How does a small protein get a grip on an exposed sheet edge flanked by loops? Such a site offers backbone groups in need of hydrogen-bond partners, nonpolar patches and scattered charges, and a binder must suit them all at once. Here the target is a tail protein from a viral metagenome, possibly a single domain of it, and the binder is a 73-residue minibinder. Nothing was tested at the bench, so all structures and changes in binding are computed.

Target sequence: MPTSTIRIFKNKQVGKNASITPGTPVYLGKVGPDARFWMDASWAGSGAIKIVQRICDTPEGTYYQPSTAVATTIVASMAAGRNRFSASLVGSEWFKPRVVEKNIATGTIDLTMIIRY

Starting binder: DELLRVLKRLGVRVRRSGDNWVLTLDAKKPPREHAEFQRATHDKVAQTADYTVDFEPEGLVITAPARAIPELN

In silico complex, binder last:
């Protein structure tokens, strides 16, 4: 089962009460029912972060959060450390995560997405 | 081959590194071209081999086993 590893952020700063998203979207491909998704996140900061998904049917379109909180939020809250989270992604081909710092302090994120087909 | 046409048209730099191809599209290219690069490479490689995509300041870098894209030999 091949795996795609997408390193979305490497040592990227997120300011206090700020958010970041990649300029280039991640292509998810046409995934079958057996595909599995993970987010591997490493956060170095005194505050917590939230990670949400945003999707679009085209790479250049306006990215939006899916309609439900469960489908939208990949990580509700994460303190400093490293964790791997299962991702429930809505079936769109293009994806942009958003990392949100929750009002405490600037920190640094490494974010990797892992797709197994 | 669709991938070869896309790589040539977009000006993707191709390097051999050990058993891997390292494909780089300059960061200055528009987002539409970065998306085409990702899609074409994914459609060729993702079902048969592990590969990585790195969003670097200098460009979008995709590393794939050379066996997954034999047309580049």
């Amino acid at each position: 089962m091949p795996t795609s590893t997408i390193r979305i952020f490497k040592n990227k700063q997120v300011g206090k009460n700020a958010s970041i998203t990649p300029g280039t979207p991640v292509y998810l491909g046409k995934v079958g029912p057996d595909a599995r998704f993970w987010m591997d996140a490493s956060w170095a900061g005194s505050g917590a972060i939230k990670i949400v998904q945003r999707i679009c049917d085209t790479p250049e379109g306006t990215y939006y959060q899916p309609s439900t909180a469960v489908a939208t939020t990949i990580v509700a809250s994460m303190a400093a450390g490293r964790n791997r989270f299962s991702a429930s992604l809505v079936g769109s081909e293009w994806f942009k995560p958003r990392v949100v710092e929750k009002n405490i302090a600037t920190g640094t994120i490494d974010l990797t997405m892992i797709i197994r087909y | 081959d669709e991938l070869l046409r896309v790589l040539k048209r977009l000006g993707v730099r191709v390097r051999r590194s050990g058993d891997n191809w390292v494909l780089t599209l300059d960061a200055k290219k528009p987002p539409r071209e970065h998306a085409e690069f990702q899609r074409a490479t994914h459609d060729k490689v993702a079902q048969t081999a592990d590969y990585t995509v790195d969003f670097e300041p200098e460009g979008l870098v995709i590393t794939a086993p050379a066996r997954a894209i034999p047309e580049l030999n």

The binder's third strand pairs with the target strand running from T3 to R7, while its second helix lies across target Y27, W94 and Y117. Each variant is built on, and compared with, the best design so far, called the incumbent. Residues belong to the binder unless marked as the target's.

## Position 50

What does D50S do in the loop leading into the third strand? Computed binding goes up. Aspartate already hydrogen-bonds to the backbone of target T3. Serine keeps that bond and adds another to the same threonine, so a small, neutral hydroxyl seems the better partner. This variant becomes the incumbent.

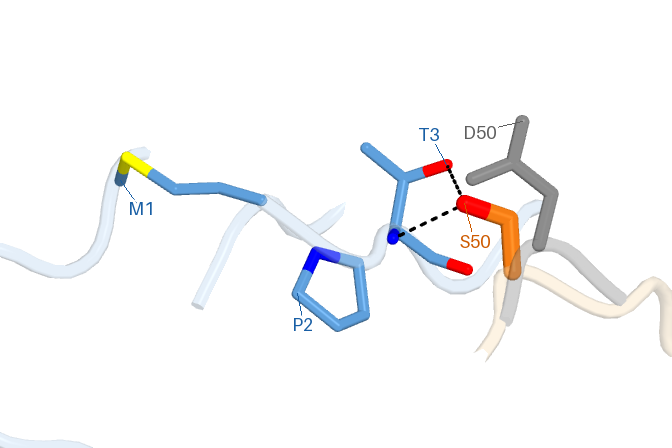
D50S beside target M1, P2 and T3, with the old side chain gray, the new one orange and target residues blue. Only one of the repeated predictions is pictured each time, with dashes for its possible hydrogen bonds; the discussion ignores those that don't recur across predictions.

## Position 55

How does F55Y, which adds a hydroxyl to a ring on the third strand, fare? Computed binding holds steady. Both rings nestle against target I6, I8, P22 and T24. Tyrosine trades a packing contact with target V26 for hydrogen bonds to the backbone of target T24, P25 and V26, which may only repay the cost of taking a hydroxyl out of water. The incumbent stands.

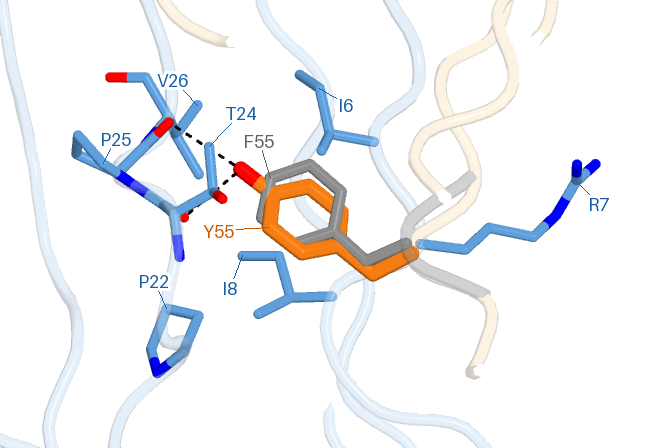
F55Y among target I6, I8, P22, T24, P25 and V26.

## Positions 51 and 55

What happens with Y51L/F55Y, at opposite ends of the strand? Computed binding rises. Y55 behaves as before, while leucine keeps the backbone pairing with target T3 and T5 but gives up a hydrogen bond to target S4. On the helix, H42 and D43 gain hydrogen bonds to target Y117 and Y27, respectively. Since F55Y alone changes little, Y51L appears to make the difference, at least alongside Y55, though its own contacts do not show why. Both substitutions are carried forward.

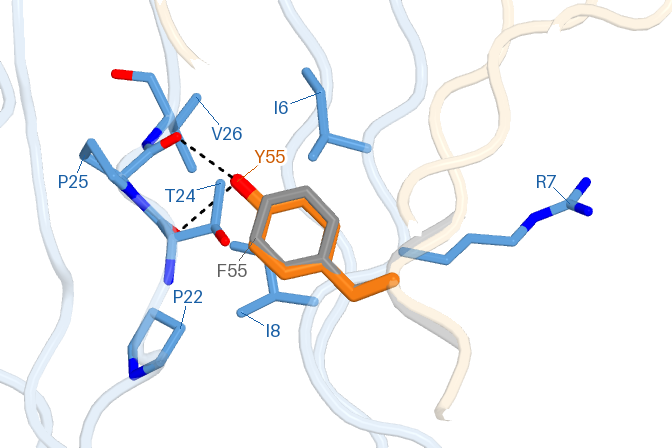
The F55Y half of Y51L/F55Y, with target I6, I8, P22, T24, P25 and V26.

## Position 52

What follows from T52K, in the middle of the paired strand? Computed binding goes down, so threonine stays. Threonine only grazes target T5 and R7, and lysine only the former. Contacts from H42, D43 and S50 are also lost. A positive charge near target R7 may be unwelcome, or the strand may miss a branched side chain.

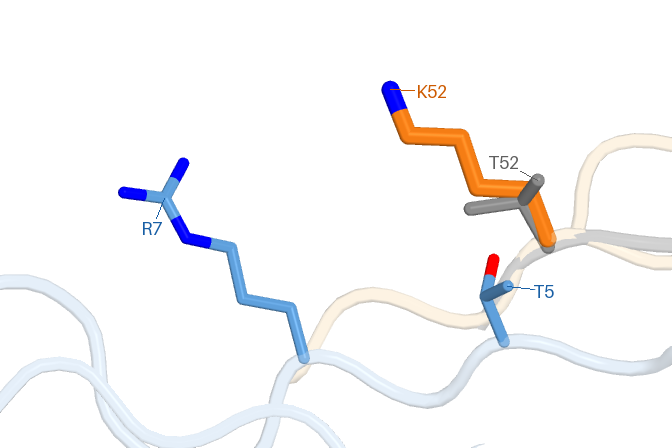
T52K near target T5 and R7.

## Position 56

What does reversing a charge with E56R do at the strand's end? It leaves computed binding about level. Glutamate forms a salt bridge with target K10, whereas arginine finds no lasting partner. That bridge seems to be worth little, as is common for exposed ion pairs. The incumbent keeps E56.

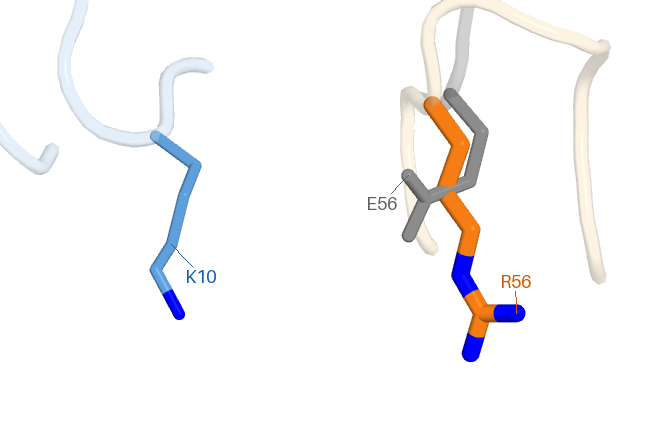
E56R beside target K10.

## Position 31

How does P31I, on the second helix, turn out? Up goes computed binding. Proline makes no sustained contact, but isoleucine reaches target P59 and E60, and H34 now meets target T24. The branched hydrocarbon probably helps by covering the target's proline ring and the nonpolar stem of its glutamate. I31 joins the incumbent.

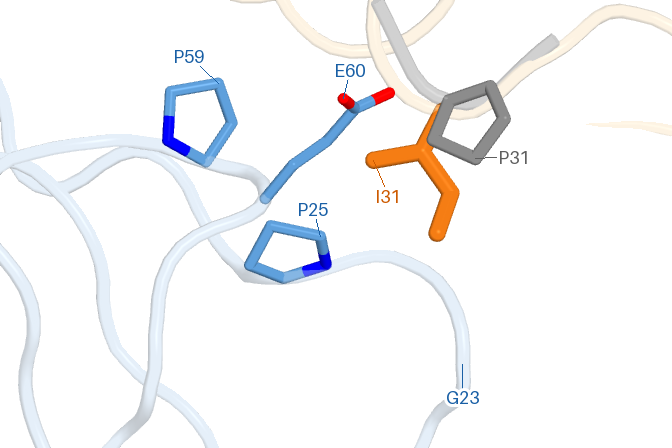
P31I near target G23, P25, P59 and E60.

## Positions 39 and 51

What comes of R39P/L51E, one substitution in the helix and one in the strand? Computed binding falls sharply, and the variant cannot be placed reliably on the target. In the incumbent, R39 rests on target Y27 and forms a salt bridge with target E93, while L51 lies against target S4. Proline could disrupt the helix, and glutamate could be costly to shield from water, but the blame cannot be divided. Neither is kept.

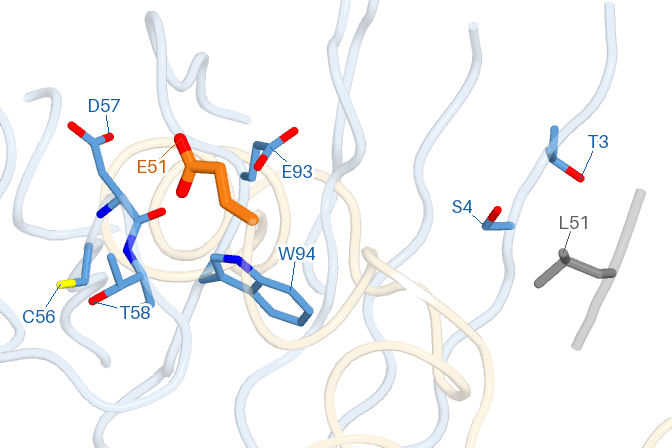
L51E laid onto the earlier design's pose, with target T3, S4, D57, E93 and W94.

## Position 49

What does the longer side chain of A49M do in the loop? Computed binding hardly moves. Alanine and methionine both just brush target P2 and T3, so the added length apparently finds nothing to fill. Alanine remains.

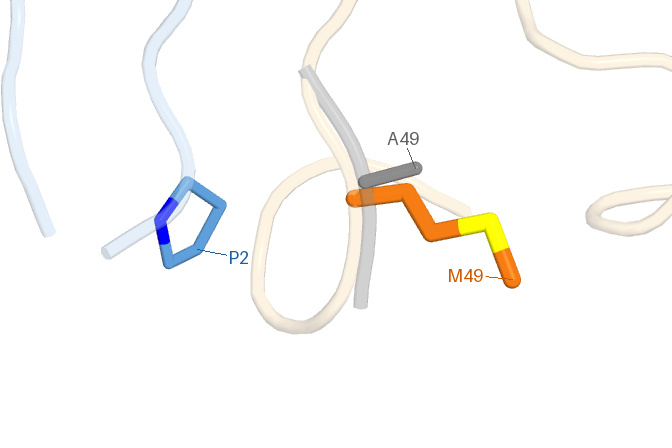
A49M beside target P2.

## Position 55 again

How does the larger ring of Y55W fare? Computed binding goes down steeply. Tryptophan touches target I6, I8, T24 and V26, but loses target P22, the hydrogen bonds to that loop and the backbone pairing with target R7. Phenylalanine manages without the loop hydrogen bonds, so the likelier trouble is bulk prying the strand away. Y55 stays.

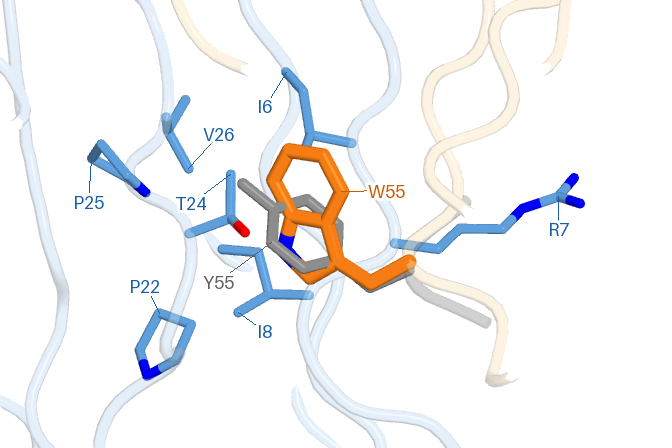
Y55W among target I6, R7, I8, P22, T24 and V26.

## Positions 38 and 53

What do the two positive charges of Q38K/V53R bring? They bring a large drop in computed binding, with no trustworthy model of the complex. In the incumbent, Q38 hydrogen-bonds to the backbone of target P25 and Y27, and V53 pairs with target T5 and R7 while touching target I6. Lysine cannot both donate and accept hydrogen bonds as an amide does, and arginine may crowd the valine's nonpolar niche. Either could be responsible, and both are discarded.

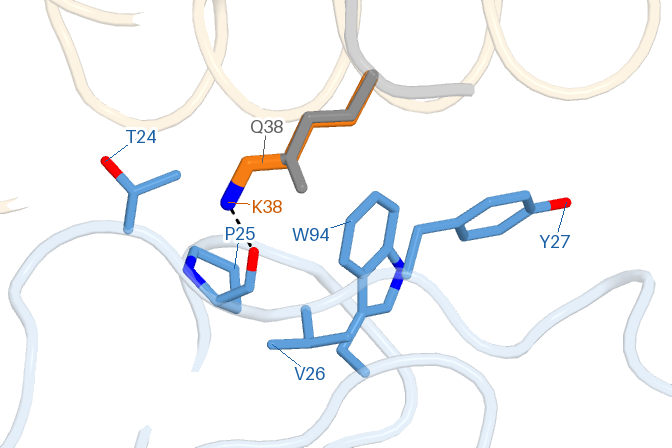
Q38K near target T24, P25, V26, Y27 and W94.

## Position 31 again

Does trimming a carbon with I31V matter? Computed binding is essentially unchanged. Valine still covers target P59 and E60 and also touches target P25, suggesting that either branched hydrocarbon serves. The incumbent retains isoleucine.

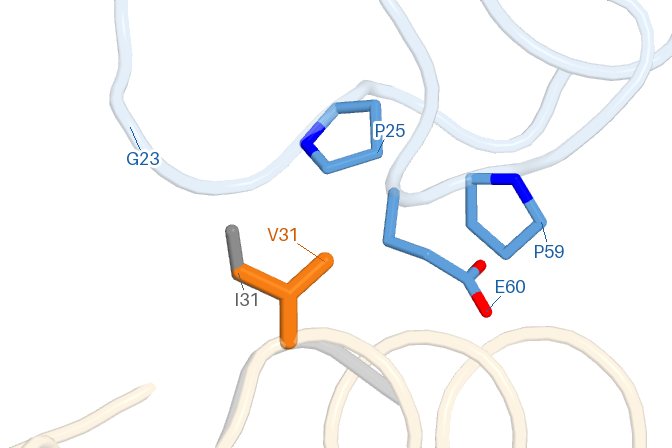
I31V near target G23, P25, P59 and E60.

## Positions 42 and 51

What about the two phenylalanines of H42F/L51F? Computed binding stays where it is. F42 keeps the contacts with target Y27 and Y117 and reaches target V31, but lacks histidine's hydrogen bond to target Y117. F51 keeps the strand pairing and also touches that tyrosine, while S50 loses a hydrogen bond. Gains and losses may cancel, and the pair is not adopted.

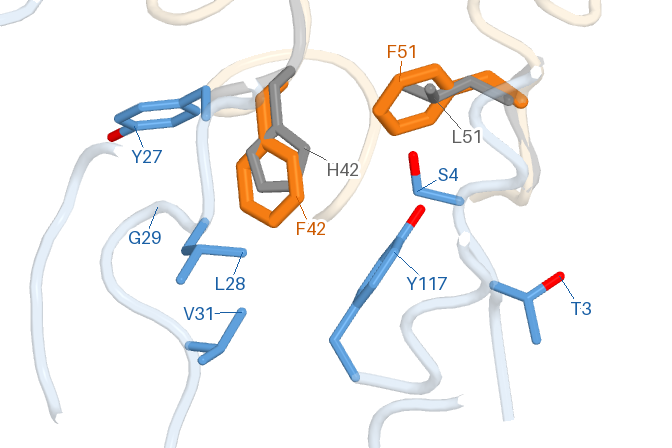
H42F/L51F with target S4, Y27, V31 and Y117.

## Position 52 again

How does T52I, branched but nonpolar, compare? It makes no real difference to computed binding. Threonine leans on target R7 in this incumbent, while isoleucine only skims target T5 and R7. The hydroxyl seems dispensable, though T52 stays.

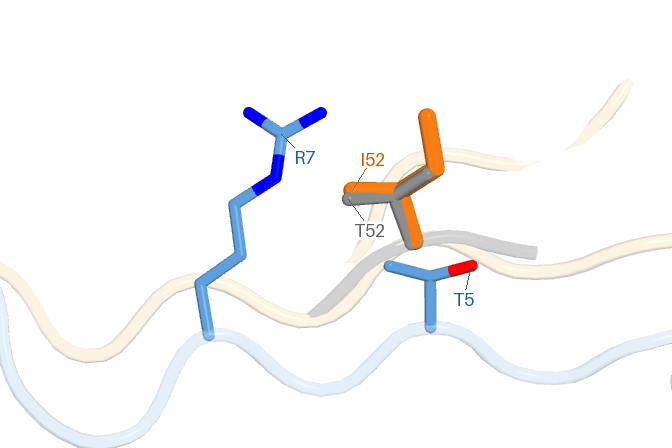
T52I near target T5 and R7.

## Positions 43 and 52

What does D43E/T52I do? Again computed binding is flat. Glutamate preserves aspartate's hydrogen bond to target Y27 despite its extra length, and I52 remains peripheral. H42 loses touch with target Y117 at no evident net cost. The incumbent is unchanged.

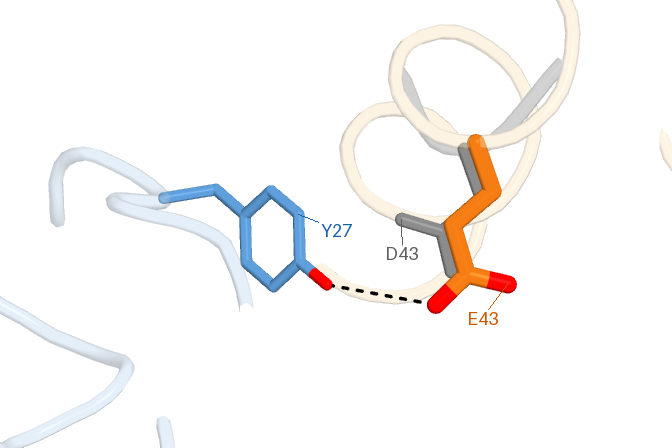
D43E beside target Y27.

## Position 43

What if D43Q removes that helix residue's charge? Computed binding neither rises nor falls appreciably. Glutamine loses the hydrogen bond and makes only glancing contact with target Y27, so that bond probably contributes little. Aspartate is retained.

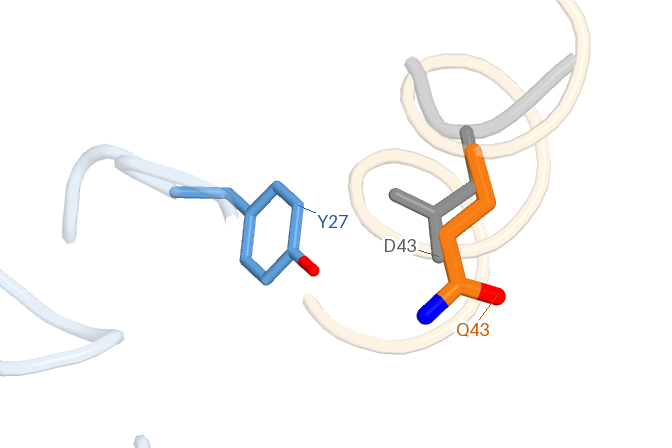
D43Q beside target Y27.

## Position 46

What is the effect of A46E, farther along the helix? Computed binding remains much the same. Both side chains lie against target Y117, and glutamate gains no new partner, perhaps because its charge points into water. A46 stays.

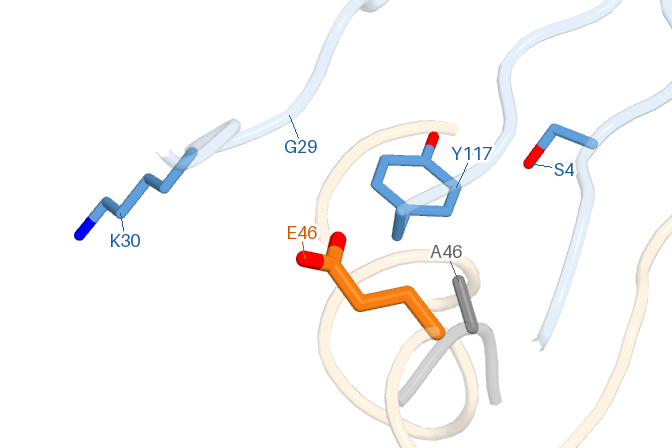
A46E near target S4, G29, K30 and Y117.

## Positions 51 and 56

How does L51T/E56L turn out? Computed binding is on a par with the incumbent's. Threonine keeps the backbone pairing and hydrogen-bonds to target S4 instead of resting against it. L56 makes no lasting contact, and both salt bridges to target K10, from positions 54 and 56, disappear. This again suggests that the lysine matters little. Neither substitution is carried forward.

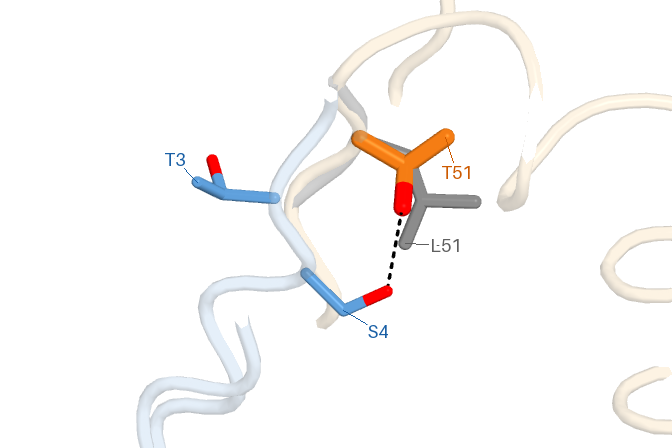
L51T beside target T3 and S4.

## Positions 53 and 54

What results from V53A/D54E on the paired strand? Computed binding goes down. Alanine keeps the backbone pairing and still touches target I6, though with less surface to offer. Aspartate forms salt bridges with target R7 and K10, but glutamate holds only the lysine. Thinner packing, the lost arginine contact or both could explain the decline. The incumbent stands.

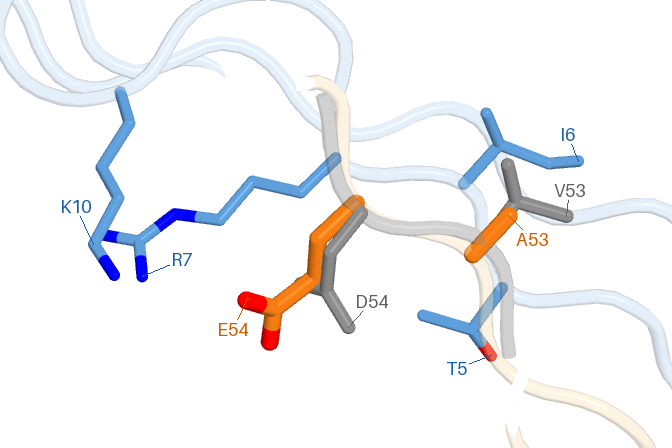
V53A/D54E with target T5, I6, R7 and K10.

## Position 51

What does a polar ring do in L51H? Computed binding shows no clear change. Histidine preserves the backbone pairing and the contact with target S4, adding a hydrogen bond to that serine for no apparent benefit. Leucine stays.

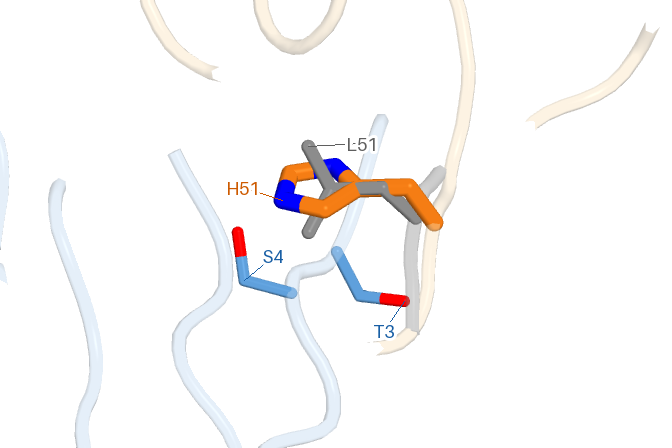
L51H beside target T3 and S4.

## What the target wants

The best design overall carries P31I/D50S/Y51L/F55Y. Its computed binding is far above that of the start, and its interface is predicted with confidence.

Final binder: DELLRVLKRLGVRVRRSGDNWVLTLDAKKPIREHAEFQRATHDKVAQTASLTVDYEPEGLVITAPARAIPELN

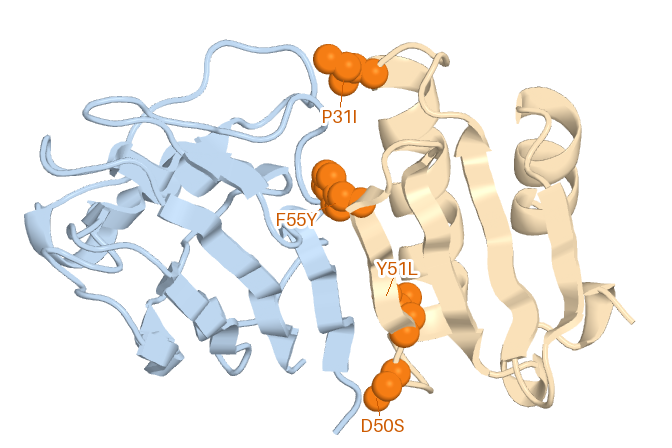
The whole final complex, with the target pale blue, the binder pale orange and the side chains that differ from the start as orange spheres.

The predictions favor a strand whose positions 51, 53 and 55 pair through their backbone with target T3, T5 and R7. Position 55 suits phenylalanine or tyrosine against target I6, I8 and P22, and position 50 prefers serine to aspartate. Position 51 accepts leucine or histidine, and phenylalanine or threonine in the pairs tried. V53 and D54 are best kept together, facing target I6 and R7.

On the helix, the predictions favor isoleucine or valine at 31 over target P59 and E60. Q38 and R39 are worth preserving beside target Y27, although each was changed only in a pair, and a ring at 42 spans target Y27 and Y117. Positions 43, 46, 49 and 56 appear forgiving.

The predictions argue against tryptophan at 55, lysine at 52, and the combinations R39P/L51E, Q38K/V53R and V53A/D54E. They also caution that an added hydrogen bond or salt bridge need not mean stronger computed binding.